Shaping a minibinder for a Sphingomonas PilZ domain protein

A phenylalanine ring stands out from one strand of the target, a PilZ domain-containing protein from Sphingomonas. Around it lie small alanines, polar side chains and a few charged residues. The binder facing this site is a helical minibinder of 85 residues.

Target sequence: MLSGPDEEDETGGDTGSGAALRRLADRDRRAGRRHATVLLIGRVMHADRGSICLVHDISTVGLKARFTTLPALGETLEIKVRGMPLLRATVRWVDGFHAGVDFDEPHVIDPVFATRDAAGMIARSPRFVVSAPVRLNVEGYWYAARLVDISTGGAKLEVAPSLCEHFSQGQAAQLVVDPGGLAIFAAICWRRGNRFGLRFVAPLSLVTLSRVLESNPDCQVPIPPPRGLATTTGD

Starting binder: QDDDDDDDDEWDGMSISERFQEMLRILLRFFGKQLERFLERLQENPNSGESSEELMRPLERFLRQMQRQFAQALRQFLEQLREAQ

Folding the sequences together gives this model.
Amino acid sequence: MLSGPDEEDETGGDTGSGAALRRLADRDRRAGRRHATVLLIGRVMHADRGSICLVHDISTVGLKARFTTLPALGETLEIKVRGMPLLRATVRWVDGFHAGVDFDEPHVIDPVFATRDAAGMIARSPRFVVSAPVRLNVEGYWYAARLVDISTGGAKLEVAPSLCEHFSQGQAAQLVVDPGGLAIFAAICWRRGNRFGLRFVAPLSLVTLSRVLESNPDCQVPIPPPRGLATTTGD
Amino acid sequence: QDDDDDDDDEWDGMSISERFQEMLRILLRFFGKQLERFLERLQENPNSGESSEELMRPLERFLRQMQRQFAQALRQFLEQLREAQ
């Protein structure tokens, strides 16, 4: 097969300097795993189910991650991480719940570190839709709220409209996700009406985020990014 | 940005030292408000406790709660660092 990214296939009709292209590809491989040690959560699609991973290293040709669902050697996956297009990949090795995957084609990884992605949108950690009751402590008082979405870095909450005057940007808060007691410290980073955003003081661990997602079955369907007034196709 | 929470991802550009300092700043602000509310409750009921035990019990519970919550926040931060290994 002539189509592997690591094999540097050339389609017919290429009239350019093939030697120059091979030299560039060879340089990238030698240089080459220009990977960075990162801490990024990824959304993983296995055939027709989803899960999450924590990306530890990423390069132009692949990534290494810890997966919450055991990957199989040779399995094809789709992975979404901040700043990157959807990454189609094949599992190259597995060691427990850690695995390395090779991308179907090379990708520039600089967008992982940028404030904006290739489409000009603010680069973001993946968000997971949840619908769960939570409690929030602000200014020494407890409030009932609803978790709307969550990522490793933050959450969006909704409160009854009569409560919204109690919250403003800059306040410190403690979020409690369930009665059994995951407590998360945060700052309120914005408020619009009866909704507001929290920025966590530290990214949530993969275990913590996975437990929130597993206890909320409705959170398995991600919300598409806002597109102005465009209609979303999923629920 | 109407409902968008762009600010929740700004941690991605901070060093570990910067993230730790920001965590401490937020925790101190949070616990400062907790203490302020505790003191306001004491001032609203200046004669509520006639023994030192009745005054000290609420303070001891408050301090224990603060200690547990701080330790939990620190543990969560350290857990994130361990998972990066």

Every complex here is a computed model, and every outcome is a prediction drawn from such models, not a measurement.

Residues numbered up to 85 in what follows are the binder's, and those above 100 are the target's. At the start, the binder's acidic helix 1 pairs with target R124, R127 and R199. Helix 2 crosses A172, V201 and that phenylalanine, F185, while helix 3 runs from F185 to the loop around P203. Each round makes substitutions in the current lead, the best design so far, and is compared with it.

Round 1. Does D3→E/D9→M reduce how well the binder holds onto the target? Prediction: no, the hold is about the same. Position 3 stays acidic and only grazes target R192. D9 rests against R124, whereas M9 just brushes I122, and binder D5 loses its salt bridge to R124. These contacts with R124 appear dispensable here, and the starting design remains the current lead.

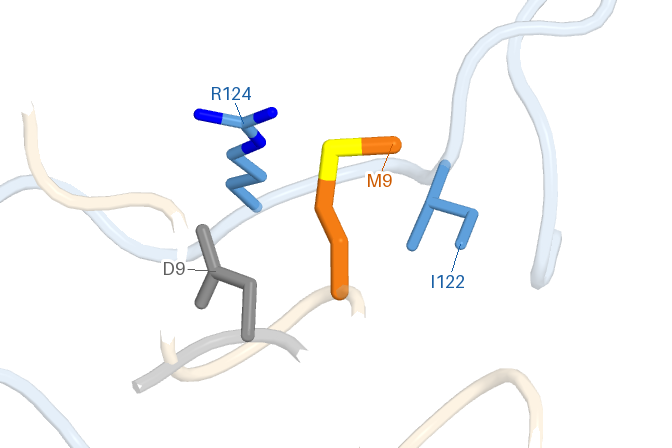
D9→M near target I122 and R124, with the old binder laid onto the new pose, the old side chain gray, the new one orange and target residues blue. Throughout, dashed lines are the polar contacts of just the one model drawn; some don't hold up in repeat predictions, and the text doesn't count them.

Round 2. True or false: D2→S/D9→I/R37→Y would cost the binder some of its binding? Prediction: true, binding is lost. Binder R37 forms a salt bridge with target E139, hydrogen-bonds to its backbone and lies against G140 and Y141. Tyrosine cannot supply that charge, which may explain the loss, but the variant cannot be placed reliably and two aspartates change too. The substitutions are dropped.

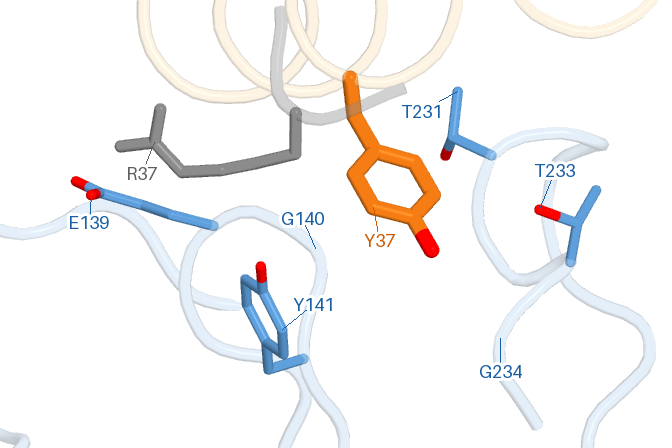
R37→Y with target E139, G140 and Y141.

Round 3. True or false: W11→I/I26→M makes this a weaker binder? Prediction: true, it becomes far weaker. In the current lead, W11 lies along target R199, F200 and V201 and hydrogen-bonds to the F200 backbone, while I26 sits against A172, A187 and V201. No dependable pose emerges for the variant. Losing the broad ring, lengthening the side chain at 26, or both could be responsible, and neither change is kept.

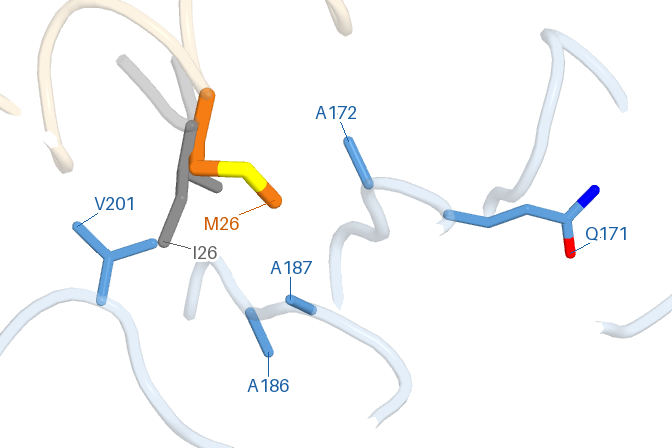
I26→M with target A172, A186, A187 and V201.

Round 4. Does I26→V/Q34→N loosen the binder's hold on the target? Prediction: no, the hold becomes firmer. Each side chain loses one carbon. V26 still meets target A172 and V201, with A186 replacing A187, and N34 keeps the hydrogen bond to N137. As the binder shifts, its R37 gains a hydrogen bond to Y141 and its E10 loses a salt bridge to R199. Shorter side chains may let helix 2 settle better, though their effects cannot be separated. Both are carried forward.

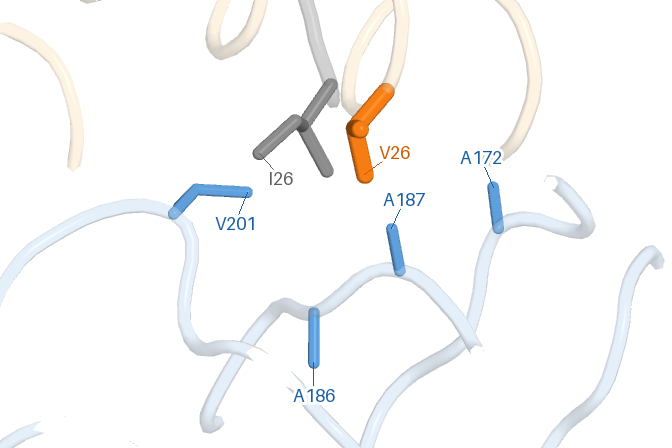
I26→V with target A172, A186, A187 and V201.

Round 5. True or false: M23→K/R29→K would cost the binder some of its grip? Prediction: false; binding is retained at about the same level. K23 keeps methionine's contact with target V201 and adds a hydrogen bond to its backbone. K29 stays on A172 but lacks arginine's salt bridge to E139. Gains and losses in the shifted pose may cancel, and the current lead stands.

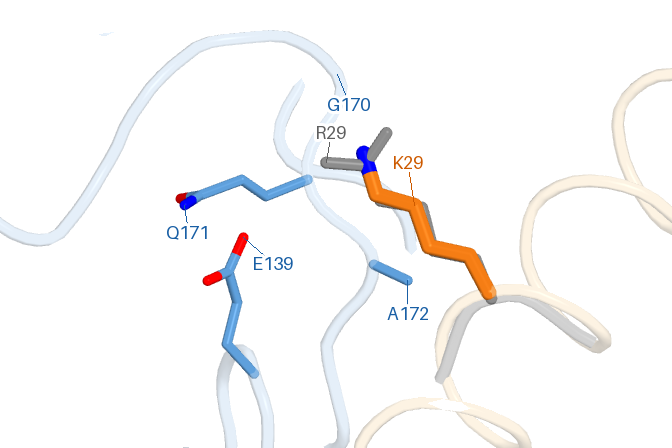
R29→K with target E139, G170, Q171 and A172.

Round 6. True or false: D6→I/F30→G weakens the binder? Prediction: true, it becomes weaker. Binder F30 spreads across target N137, A172, A173, Q174 and F185. Glycine offers only a backbone hydrogen bond to A172, and the binder adopts a different pose. Position 6 hardly reaches the target in either form, so the missing ring, perhaps with glycine's tendency to loosen helices, is the likelier cause. The pair is discarded.

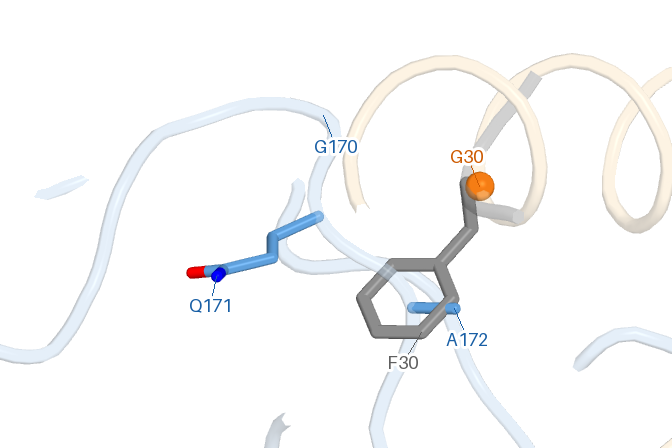
F30→G near target G170, Q171 and A172, with the old binder laid onto the new pose.

Round 7. Does D4→P/E10→R reduce the binder's hold? Prediction: no, the hold is essentially unaffected. P4 rests on target W190, whereas D4 only skims K156. Position 10 reverses charge but stays at the fringe, grazing R124 before and I122, R124 and R199 afterward. Such light contact may be why its charge seems to matter little. The current lead is unchanged.

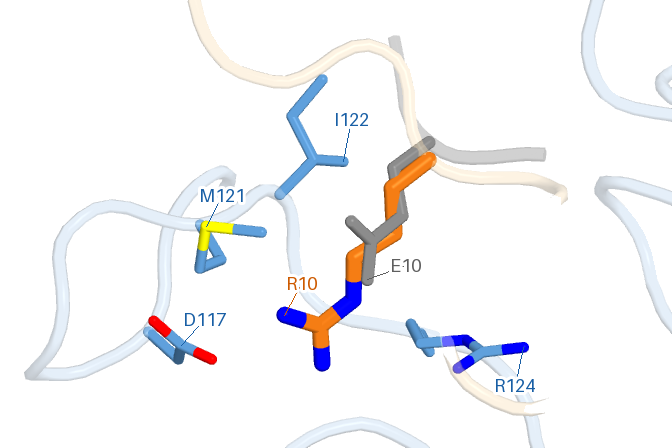
E10→R with target D117, M121, I122 and R124.

Round 8. True or false: D4→G/E10→F/E22→Y would cost the binder some binding? Prediction: false; it gains binding. F10 now lies against target R199, and Y22 trades glutamate's salt bridge with R199 for packing against both R199 and V201. G4 makes no lasting contact, and a shift in pose brings binder W11 onto A202. Aromatic rings can sit well against arginine's flat, charged tip and its carbon chain, a plausible source of the gain. All three substitutions enter the current lead.

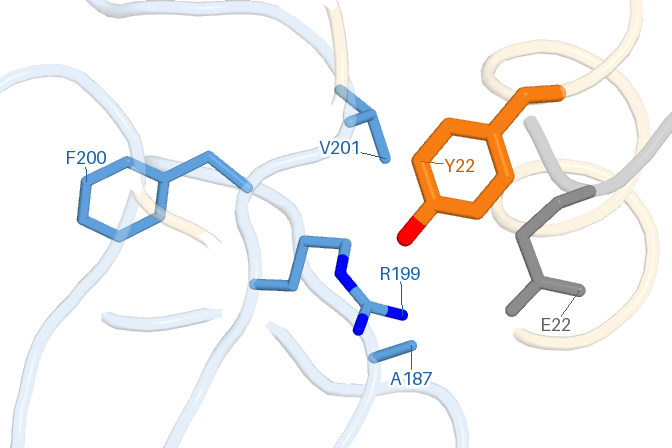
E22→Y with target A187, R199, F200 and V201.

Round 9. True or false: R29→V/A84→K makes this a weaker binder? Prediction: true, it becomes weaker. V29 still touches target A172 but cannot make arginine's hydrogen bond to the G170 backbone. Position 84 has no stable contact either way. The binder moves, pulling its F10 off R199 and its W11 off G153 and A202. A long, basic side chain at 29 may help set the pose, consistent with the tolerated lysine of round 5. Neither substitution is kept.

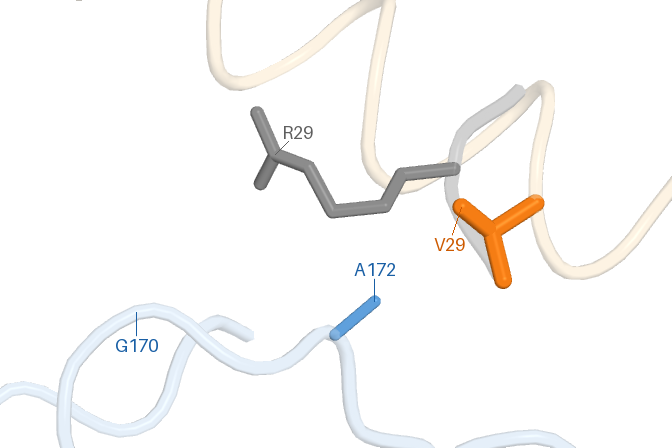
R29→V with target G170 and A172.

Round 10. Does D9→Q/F30→D/F77→L reduce how well the binder holds on? Prediction: yes, the hold is greatly reduced. D30 hydrogen-bonds to target Q174 and still meets F185, but gives up N137, A172 and A173. Position 77 moves from A202 to V201, position 9 still skims I122, and binder W11 loses G153, A202 and P203. A small, charged residue probably fills the place of F30 poorly, though F77→L may share the blame. The current lead stays.

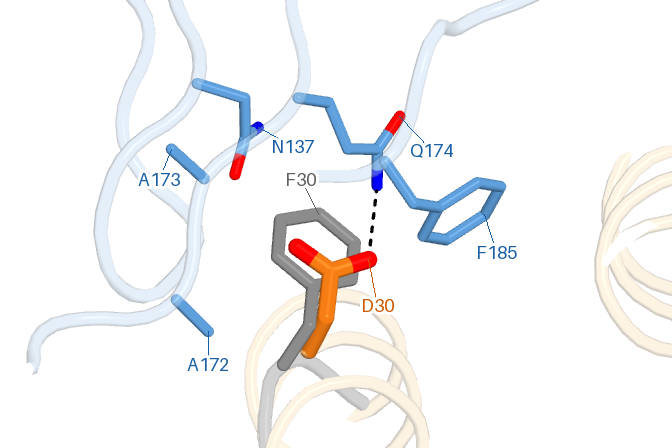
F30→D with target N137, A172, A173, Q174 and F185.

Round 11. True or false: W11→Y/F30→W/Q69→D would cost the binder some binding? Prediction: false; binding stays about level. Y11 keeps target A202 and P203, loses G153 and R199, and hydrogen-bonds to the F200 backbone. W30 covers the same patch as phenylalanine and adds hydrogen bonding to N137, while D69 stays on F185 and bonds to Q174. Other aromatic rings seem acceptable at 11 and 30, but the set brings no clear gain and is not adopted.

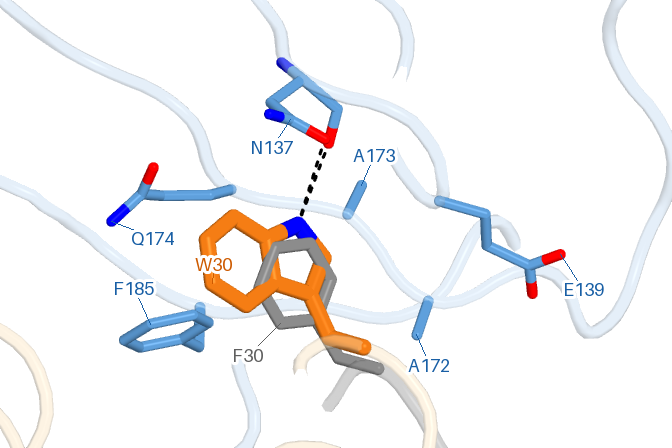
F30→W with target N137, A172, A173, Q174 and F185.

Round 12. True or false: E79→D/E83→D weakens the binder? Prediction: false; its binding barely shifts. The shorter D79 loses a faint contact with target S205. E83 lies against S205 and L206 and hydrogen-bonds to the L206 backbone, whereas D83 merely brushes S205. This end of helix 3 apparently contributes little, and the current lead keeps its glutamates.

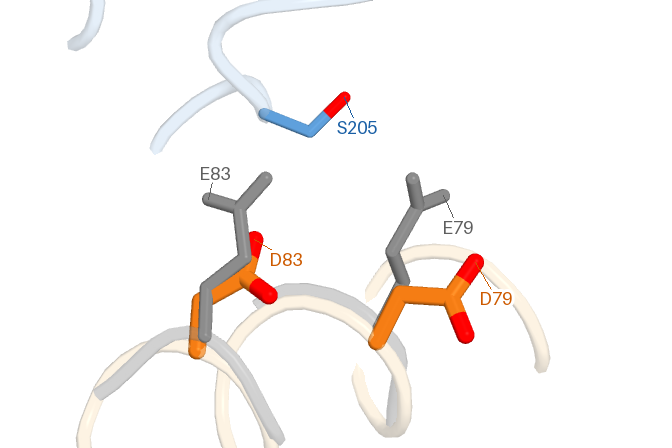
E79→D/E83→D near target S205, with the old binder laid onto the new pose.

Round 13. Does D8→E/A73→L loosen the binder's hold? Prediction: yes, the hold is reduced. Position 8 exchanges a hydrogen bond to target S151 for contact with R124. The small A73 sits against F185, but L73 meets V201 instead, and in the shifted pose binder W11 leaves G153, A202 and P203. Leucine may be too bulky beside F185, although the longer acid at 8 could also displace the binder. Both are dropped.

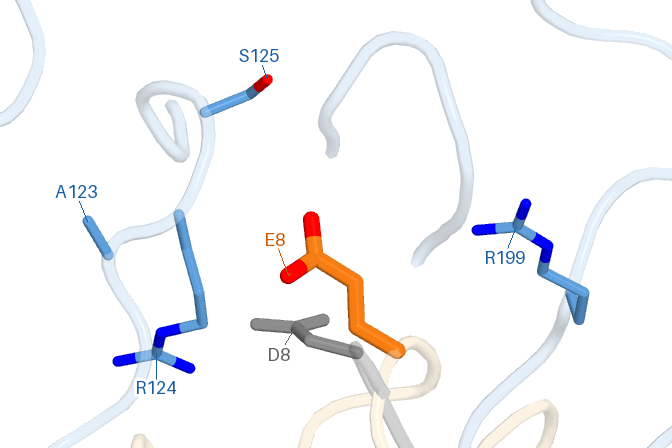
D8→E near target R124, S125 and R199, with the old binder laid onto the new pose.

Round 14. True or false: F10→L/V26→I/E79→Q would cost the binder some of its grip? Prediction: true, binding is lost. L10 scarcely reaches target R199, where phenylalanine makes close contact. I26 keeps A172 and V201 but loses valine's contacts with A186 and A187, and Q79 gives up a marginal contact with S205. The result fits a preference for a ring at 10 and valine at 26, without isolating either. The current lead stands.

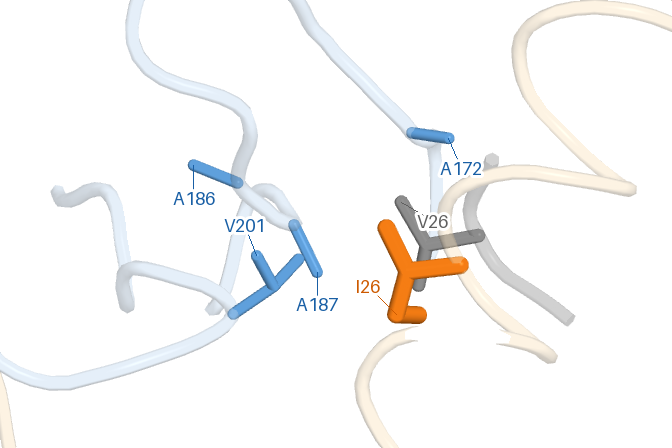
V26→I with target A172, A186, A187 and V201.

Round 15. True or false: N34→V/F77→E/Q80→P makes this a weaker binder? Prediction: true, it becomes much weaker. V34 cannot make asparagine's hydrogen bond to target N137 and only grazes G140. E77 loses phenylalanine's contact with A202, and P80 loses glutamine's with P203. Proline may also disrupt helix 3. Any of these could contribute, and none is carried forward.

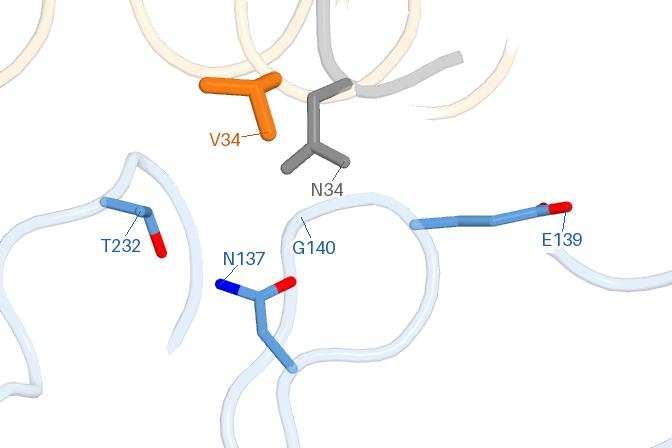
N34→V with target N137, E139 and G140.

Round 16. Does D7→N/Q69→D reduce the binder's hold on the target? Prediction: no, the hold becomes firmer. D7 simply rests on target R199, while N7 also meets G153 and hydrogen-bonds to R199 and the L198 backbone. Nearby, binder D5 gains a salt bridge to R127 and D8 engages S125. Position 69 touches F185 in both forms. The amide at 7, able to donate as well as accept hydrogen bonds, is a plausible cause, but it is not tested alone. Both substitutions join the current lead.

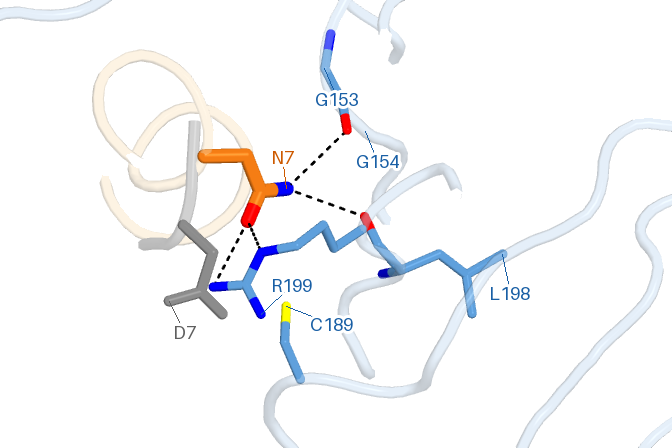
D7→N with target G153, L198 and R199.

Round 17. True or false: W11→F/M23→A/Q80→S would cost the binder some binding? Prediction: false; binding is about the same. F11 keeps target A202 and P203 and exchanges G153 and R199 for V201. A23 still reaches V201, and S80 stays on P203 while losing S205. Enough packing seems to survive with the smaller side chains, but they do not displace the current lead.

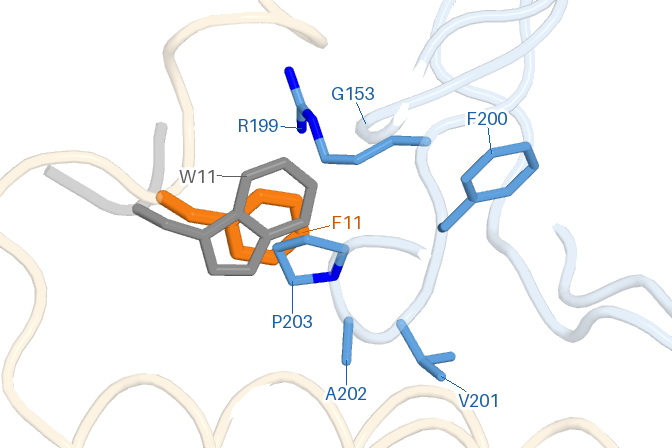
W11→F with target G153, R199, V201, A202 and P203.

Round 18. True or false: D9→A/W11→F weakens the binder? Prediction: false; its binding hardly changes. Position 9 has no lasting target contact as either residue. Like tryptophan, F11 lies against target R199, A202 and P203, with V201 taking the place of G153. This again suggests that having a ring at 11 matters more than which ring it is. The current lead is retained.

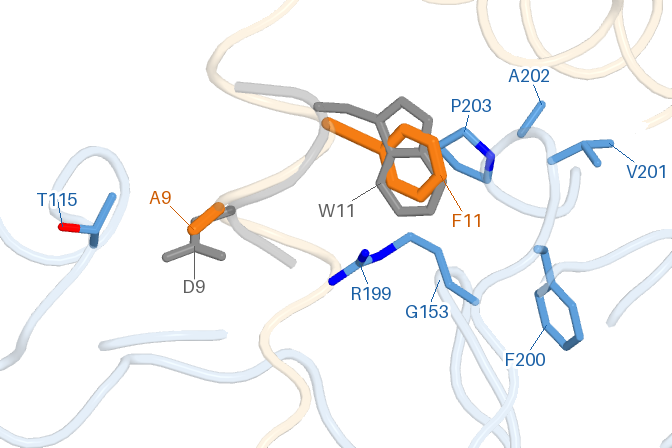
D9→A/W11→F with target G153, R199, V201, A202 and P203.

The best design overall is the one from round 16, predicted to bind far better than the start. It carries D4→G/D7→N/E10→F/E22→Y/I26→V/Q34→N/Q69→D.

Final binder: QDDGDDNDDFWDGMSISERFQYMLRVLLRFFGKNLERFLERLQENPNSGESSEELMRPLERFLRQMQRDFAQALRQFLEQLREAQ

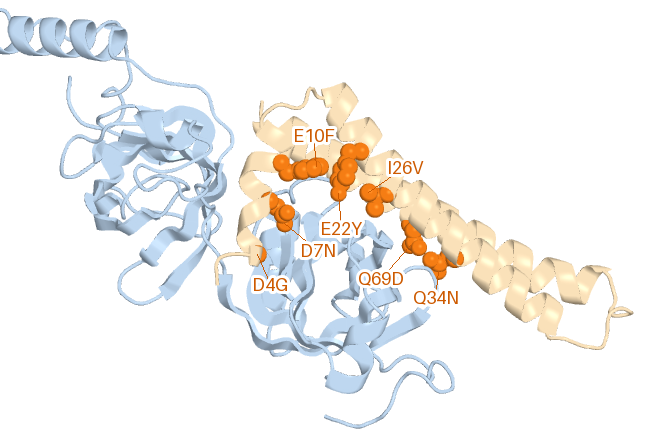
The whole final complex, with the target pale blue, the binder pale orange and side chains that differ from the start as orange spheres.

What does this target want from a binder? Because every round changes several residues, the preferences at single positions are inferences. The predictions favor an aromatic ring at binder position 30, covering the target patch around A172 and F185, and another at 11, against A202 and P203. Around target R199 they favor rings at 10 and 22 and a hydrogen-bonding asparagine at 7. Along helix 2 they favor a compact valine at 26 against the target's alanines, an amide at 34 for N137, and long, basic side chains at 29 and 37 near E139. On helix 3, the favored designs keep a small alanine at 73 and phenylalanine at 77.

Binder positions 3, 4, 9, 23, 79 and 83 appear more forgiving. The changes to avoid are those that accompany predicted losses: removing the ring at 11, 30 or 77, adding bulk at 26 or 73, giving up the basic residue at 29 or 37 or the amide at 34, and placing proline within helix 3.